Tuning a minibinder against an AsnC family regulator

The target, an AsnC family transcriptional regulator from Oscillospiraceae, or possibly one domain of it: MEQLLKILENNARLPVEDIAAMLGKSPAEVSAMMDLARAQGLIKGYKTLVDWEKAGVDRVEAVIELHVSPKKSRGFDEIANTIASFDEVESVLLMSGGYDLQLVIKGKTFQEIALFVAKRLSPLDDVLSTATHFVLRTYKREGKLYQMDEIDERELL

The starting binder, 84 residues long: GGRRRRRRRRSRRRRRRMLKKALRELEDILSKKNDSNDDEFAALEAQALNILEQLEKVDDEDEEMKLIIEASKVISKLIQALSQ

The predicted pose of the binder on its target:
Amino acid sequence: MEQLLKILENNARLPVEDIAAMLGKSPAEVSAMMDLARAQGLIKGYKTLVDWEKAGVDRVEAVIELHVSPKKSRGFDEIANTIASFDEVESVLLMSGGYDLQLVIKGKTFQEIALFVAKRLSPLDDVLSTATHFVLRTYKREGKLYQMDEIDERELL
Amino acid sequence: GGRRRRRRRRSRRRRRRMLKKALRELEDILSKKNDSNDDEFAALEAQALNILEQLEKVDDEDEEMKLIIEASKVISKLIQALSQ
């Protein structure tokens, strides 16, 4: 199972026959393992990494630092799950350090992000403060290079 | 070479255009909200206009990126001001 998950994390688009050869298993066994991994929640889903800047599509991302007031009996889970329910929110992480939650949010414009923070995040009773940090350039995301598509492989070592 | 340089220039122009649009839109919202006596908004507006003016004159790639960073910081401060 661990080997299968590592292969899929690197490339989820490999044909099942190729994965089967790498694992020394039949394609049917690999398909059953993948179905089991999804059913058990080990595989949360699949996502394509898109370079929207290269595609010429306007898209804005921001990293938000939150200070929150945790509920006595639930810690941070209640406010974190509320925030995670918003479609604009791509990520919610509990942080060790100078702030409590880190969000990643997306929008088409800086104004959309500004209004989301001002009108939907900040008014939440448990949110004490916010700090917004816009992503101005993506160099690498999820192990993939964005700004260096034409660099020599010798330079990538 | 030349294709990579043109693509980077187009990318920077898009980011600059987006930042200029955002600053103008937020400035318009702020001027409608308070016409005369909000010193915080007036300072942020003056800072935004100064950055936009410098962005129109800049040719150096590194200097342009510094201005884009400063513009994004002004937008972040405007968001915080709107959240009050």

The site on the target includes a helical stretch from Phe110 to Ser122, a strand around Thr132 and Phe134, and the loop running on through Leu136 and Arg137. It also takes in the segment from Glu53 to Val60 and a loop around Gln147. The structures and binding effects below may be plausible, but all are computed and none is measured. Each trial makes its swaps in the running best, initially the starting binder, which has no reliable predicted position on the target.

Note on R4S and R12Q: predicted binding goes up sharply. The binder now settles into place, with Ser4 hydrogen bonding to the target's Gln147 backbone and Gln12 to the target's Arg137. Both sit in the arginine-rich start of the binder's first helix, and shedding positive charge probably eases the approach to Arg137. Both swaps carry forward.

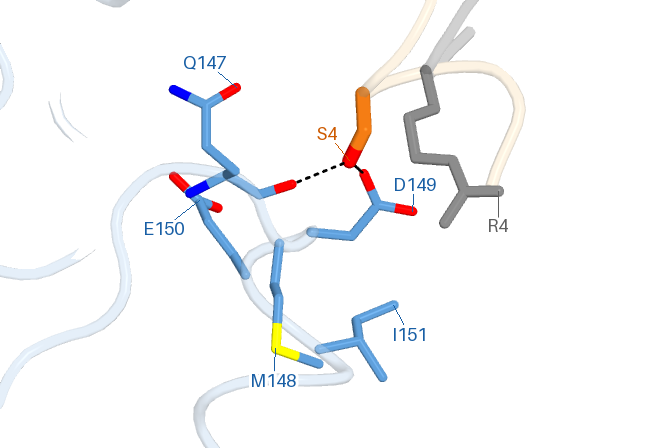
R4S near the target's Gln147 and Asp149, with the old side chain gray, the new one orange and target residues blue. Here and below, any dashes link polar atoms that lie close in one sampled model; the description keeps to bonds found in a majority of the models.

Modeling suggests that, with A22D and S76Y, the binder loses much of its affinity. No dependable pose remains. Ala22 had rested against the target's Phe110 and Gln111, where aspartate would put a charge beside an aromatic ring. Ser76, in the third helix, had bonded to the target's Thr132 backbone, a close approach that may leave no room for tyrosine. Neither swap stays.

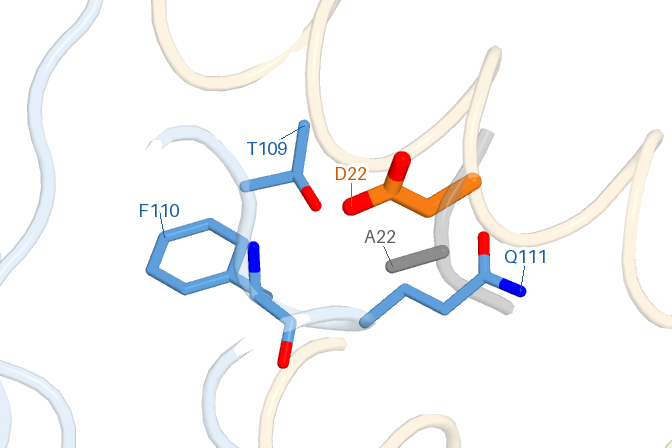
A22D beside the target's Thr109, Phe110 and Gln111.

Against the target, the R15M, L19F and S83Y variant is predicted to perform far worse than the running best. Its placement becomes uncertain. Arg15 had a salt bridge to the target's Glu53 and a hydrogen bond to its Arg59 backbone, and both Arg15 and Leu19 lay against its Phe110. The binder's Ser83 had bonded to the target's Ser122. The new rings may crowd the interface, but no single swap can be blamed, and the set is dropped.

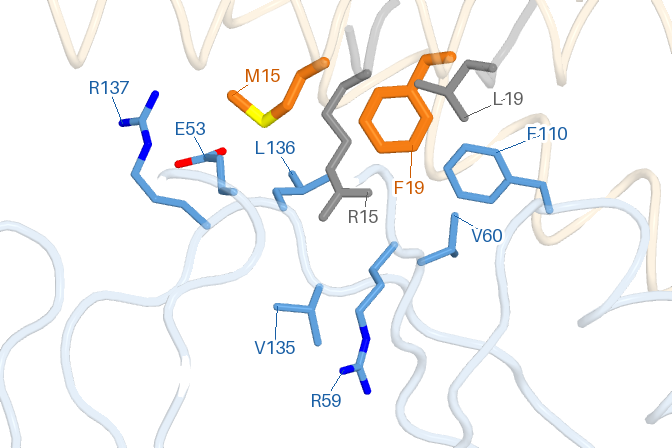
R15M and L19F with the target's Glu53, Arg59, Phe110 and Leu136.

When R8Q, R15M and A22G are applied, contact with the target should strengthen. Gln8 removes a positive charge next to the target's Arg137, lies against that residue and bonds to Gln147. Met15 gives up arginine's polar links but touches the target's Leu136 as well as Phe110, a good setting for a flexible, oily side chain. Gly22 only grazes Phe110. Elsewhere the binder's Arg17 gains a salt bridge to the target's Asp58, while its Glu25 loses a bond to Gln111. All three swaps carry forward, and Met15 evidently was not enough by itself to cause the previous loss.

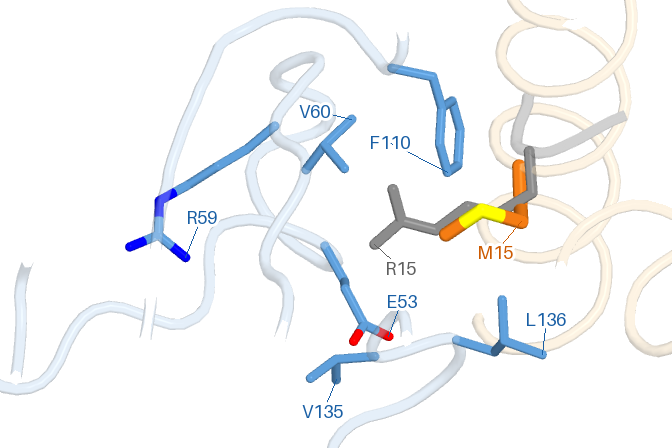
R15M among the target's Glu53, Arg59, Phe110 and Leu136.

Per the model, binding after R3G, Q8R and S72A moves neither up nor down to speak of. Arg3 had only brushed the target's Asp149 and Glu150, so glycine gives up little. Arg8 restores the like charge near the target's Arg137 but keeps the bond to Gln147, and Ala72 still touches Leu136 while losing Phe134. This hints that charge relief at position 8 was not the main source of the preceding gain. The running best stays.

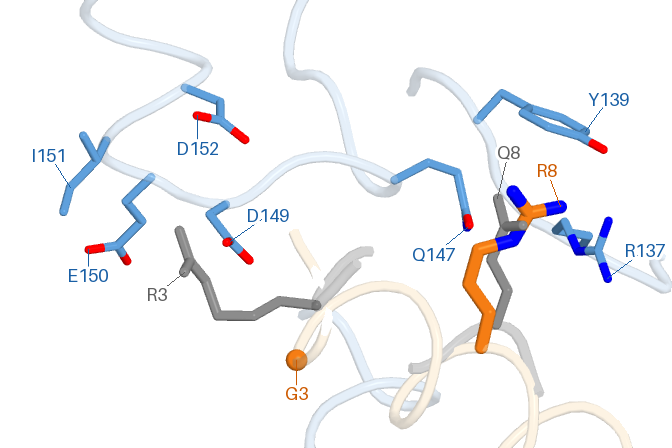
Q8R and R3G near the target's Arg137, Gln147 and Asp149.

Next come M15T and Q80L, and this binder is predicted to bind more weakly than the running best. Threonine seems too short for methionine's job, leaving the target's Phe110 and hardly reaching Leu136. Leucine cannot make Gln80's hydrogen bond to the target's Thr130 backbone. A new salt bridge from the binder's Arg7 to the target's Asp51 apparently does not compensate, and both swaps are discarded.

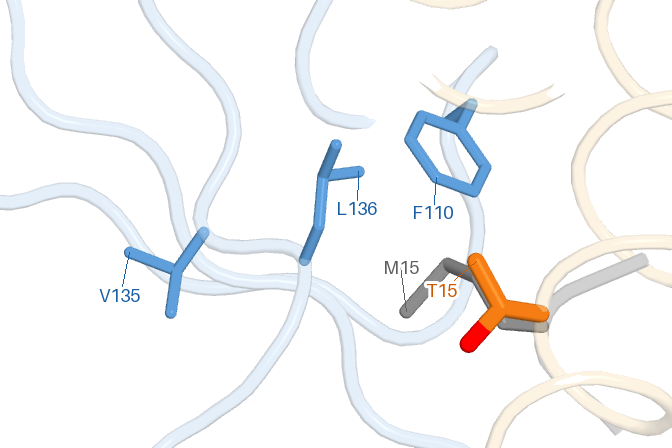
M15T beside the target's Phe110, Val135 and Leu136.

Note on G2H, R14T and I68W: predicted binding goes down steeply. The model cannot place this variant with confidence. Gly2 had no lasting contact, but Arg14 had lain along the target's Gly56 and Asp58 and bonded to its Glu53 backbone, a reach threonine lacks. The binder's Ile68 had rested on the target's Leu136, where tryptophan may be too bulky. None is kept.

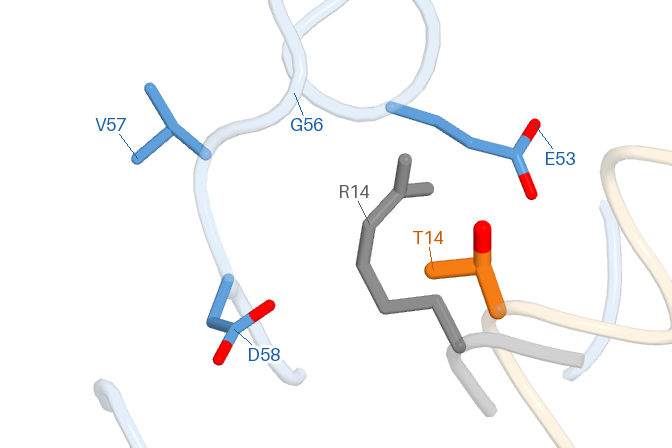
R14T with the target's Glu53, Gly56, Val57 and Asp58.

Modeling suggests that, with R3G, S4A and E25Q, the binder roughly retains its affinity. Gly3, like the arginine before it, only skims the target. Ala4 loses the hydrogen bond to the target's Gln147 but keeps a backbone bond to Asp149, which needs no particular side chain. Gln25 stays against the target's Gln111 and adds a hydrogen bond. These may be small changes that offset each other, and the running best is unchanged.

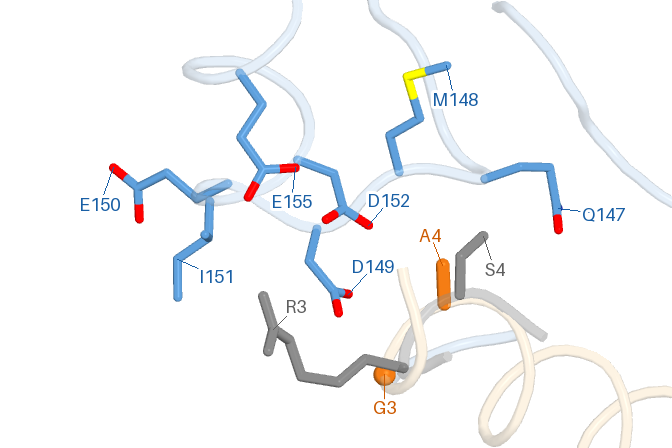
S4A and R3G near the target's Gln147, Asp149 and Glu150.

Against the target, the S4L, Q8W and L82F variant is predicted to perform worse than the running best. Trp8 spreads over the target's Arg137, Tyr139, Gln147 and Met148, but loses glutamine's hydrogen bond. Leu4 loses the bonds to Gln147 and Asp149, and Phe82 reaches the target's Ala118 no better than leucine did. Added bulk seems a poor trade for polar bonds along this loop, and the swaps are dropped.

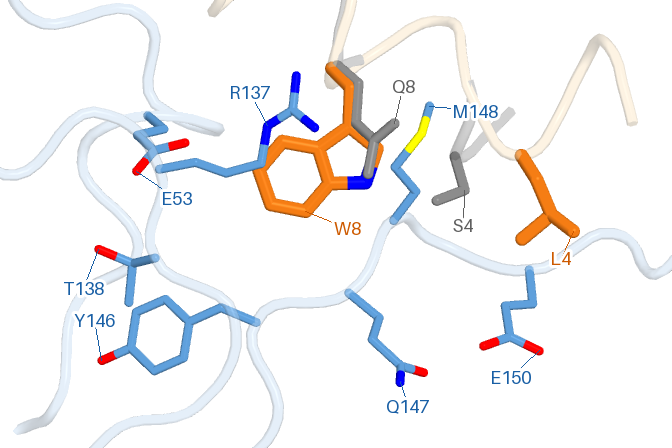
Q8W and S4L with the target's Arg137, Gln147 and Met148.

When R3Y, G22M and E25T are applied, contact with the target should weaken greatly. The binder no longer has a clear pose. Arg3 was peripheral, and Glu25 had leaned on the target's Gln111. Gly22 sat by the target's Phe110, and since alanine and glycine fit there while the aspartate and methionine variants both lose their pose, space may be tight. Each had companion swaps, so that remains an inference. Nothing carries forward.

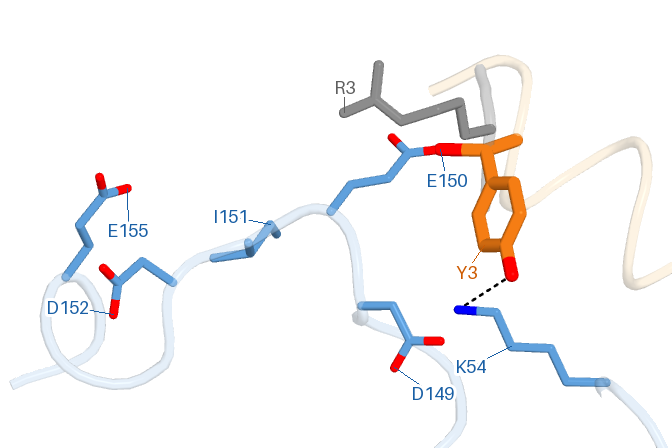
R3Y near the target's Lys54, Asp149 and Glu150.

Per the model, binding after L26P and M65K moves far downward. No convincing complex emerges. Leu26 had nestled against the target's Gln111 and Ala114, and proline is likely to disturb both that contact and the binder's first helix. Lys65 would also put positive charge where methionine had brushed the target's Arg137. Both are set aside.

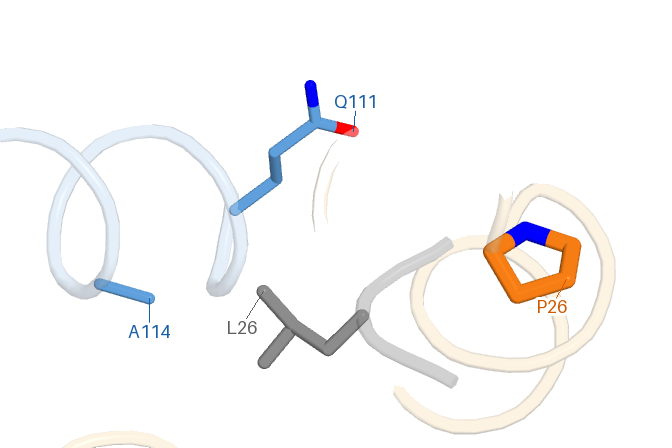
L26P laid onto the earlier design's pose, beside the target's Gln111 and Ala114.

Next come L26I, I29L and L52I, and this binder is predicted to bind more strongly than the running best. Ile26 keeps the target's Gln111 and Ala114 and adds Phe110, while Leu29 keeps Gln111 and adds Leu115. Position 52, in the binder's second helix, has no steady target contact either way. The binder's Leu82 also settles onto the target's Ala118, although Arg14 loses its bond to the Glu53 backbone and Ser72 leaves Phe134. The likely gain is a closer fit to the target helix from side chains of the same size but different branching. All three carry forward.

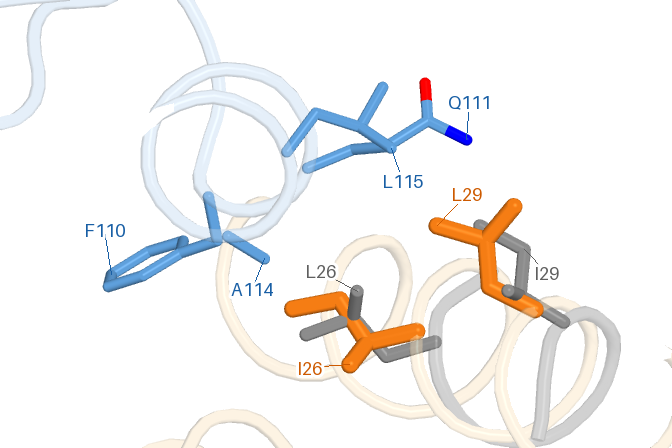
L26I and I29L against the target's Phe110, Gln111, Ala114 and Leu115.

Note on R14N and L19W: predicted binding goes down. Asn14 loses arginine's salt bridge to the target's Asp58 and scarcely reaches that loop. Trp19 extends leucine's contact with the target's Phe110 to Phe134 and Leu136, and the binder's Glu25 gains bonds to the target's backbone. However, the binder's Arg7 leaves the target's Lys54, and its Gln8 leaves Arg137 and Gln147. The large ring may shift the helix, or the lost salt bridge may dominate. Neither swap stays.

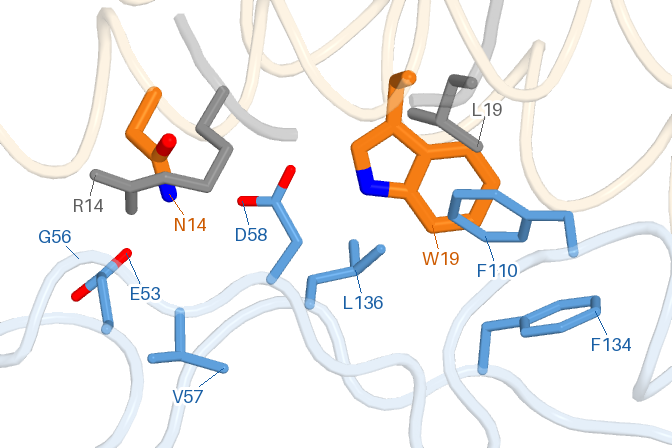
R14N and L19W with the target's Asp58, Phe110, Phe134 and Leu136.

Modeling suggests that, with E25Y, I75V and I79F, the binder loses a great deal of affinity. Its position becomes unreliable. In the third helix, Ile75 had fitted against the target's Phe110 and Phe134, and Ile79 against Ala114, Val117 and Phe134. Valine may underfill this hydrophobic patch while phenylalanine overfills it, and Tyr25 adds bulk by the target's Gln111. The set is dropped.

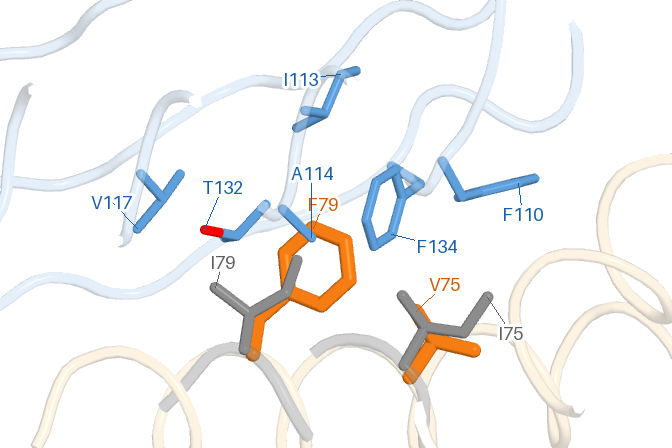
I79F and I75V among the target's Phe110, Ala114, Val117 and Phe134.

Against the target, the R14V, L19R and L82I variant is predicted to perform far worse than the running best. It has no trustworthy pose. Valine cannot replace Arg14's salt bridge to the target's Asp58, and Arg19 would put a charge where leucine met the target's Phe110. Ile82 changes the shape of a side chain that had rested on Ala118. None is retained.

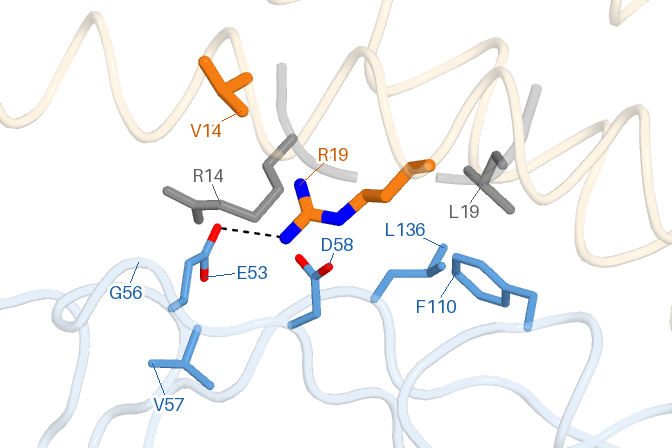
L19R and R14V near the target's Asp58, Phe110 and Leu136.

When R14Q, L29F and I69Q are applied, contact with the target should weaken. Gln14 hydrogen bonds to the target's Asp58 and Val57 backbone, but lacks the charge for a salt bridge, and the binder's Met18 comes away from the target's Arg59. Phe29 keeps the target's Leu115 and loses Gln111. Gln69 still meets Leu136, though a polar group probably suits it less than isoleucine. The running best stands.

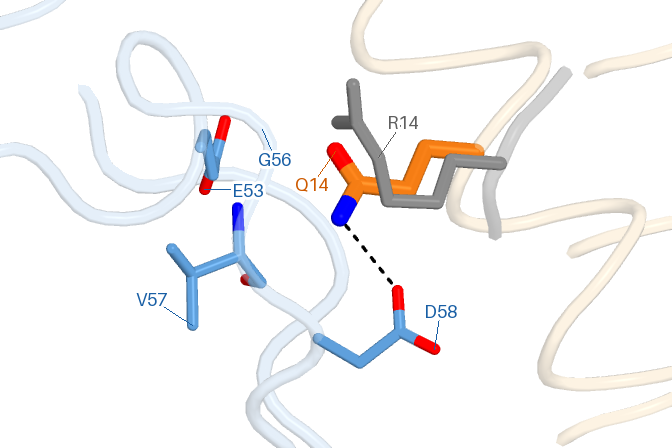
R14Q beside the target's Gly56, Val57 and Asp58.

Per the model, binding after E25D, I69V and I79L moves downward. The shorter Asp25 and Val69 keep their target partners, Gln111 and Leu136. Leu79 holds Ala114 and Val117 but trades Phe134 for Thr132, and the binder's Gln80 and Ser83 lose their hydrogen bonds to the target's Thr130 and Ser122. Different branching at 79 may unseat the end of the third helix. These swaps are discarded.

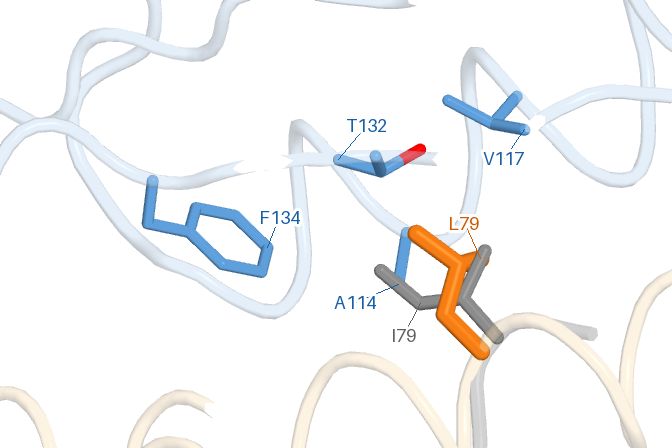
I79L with the target's Ala114, Val117, Thr132 and Phe134.

Next come I26L and S83A, and this binder is predicted to bind more weakly than the running best. Leu26 keeps only the target's Ala114, and Ala83 touches Ala118 but cannot bond to Ser122. The binder's Leu29 and Leu82 also leave the target's Leu115 and Ala118. New bonds from the binder's Gly1 and Arg14 apparently do not make up for this. The result fits a preference for Ile26, though the lost hydroxyl could matter as much. Neither swap is kept.

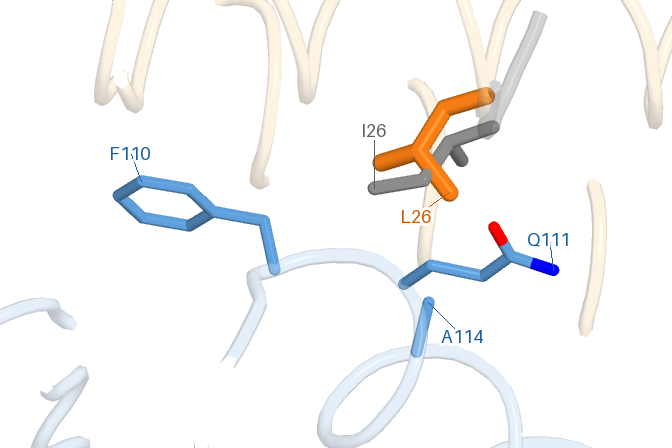
I26L against the target's Phe110, Gln111 and Ala114.

The best design overall carries R4S, R8Q, R12Q, R15M, A22G, L26I, I29L and L52I. It has a confidently modelled interface and is predicted to bind far better than the start.

Its sequence: GGRSRRRQRRSQRRMRRMLKKGLREIEDLLSKKNDSNDDEFAALEAQALNIIEQLEKVDDEDEEMKLIIEASKVISKLIQALSQ

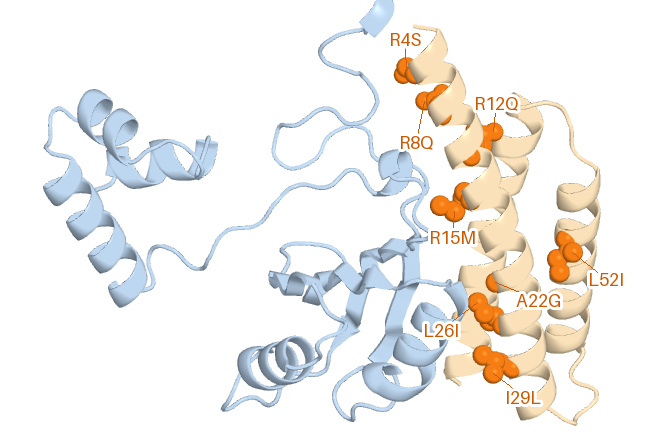
The final complex, with the target pale blue, the binder pale orange and side chains that differ from the start as orange spheres.

The predictions favor a closely fitted hydrophobic center, though swaps always came in groups and single-position preferences are inferred. The binder's Met15, Met18, Leu19, Ile26 and Ile75 surround the target's Phe110, with glycine or alanine leaving room at 22. The binder's Leu29, Ile79 and Leu82 cover the target's Leu115, Val117, Phe134 and Ala118, while its Ile68 and Ile69 meet Leu136. Medium-sized nonpolar side chains suit these places, and their branching appears to matter.

Around that center, the predictions favor polar partners: arginine at binder positions 14 and 17 for the target's Asp58, neutral Gln12 for its Arg137, and hydrogen bonds from the binder's Ser76, Gln80 and Ser83 to the target's Thr132, Thr130 and Ser122. Binder positions 3, 4 and 8 tolerate some variation. The changes to avoid are new aromatic bulk at the interface, charge or extra size at 22, charge at 19, proline at 26, and shorter side chains at 14 or in place of Met15.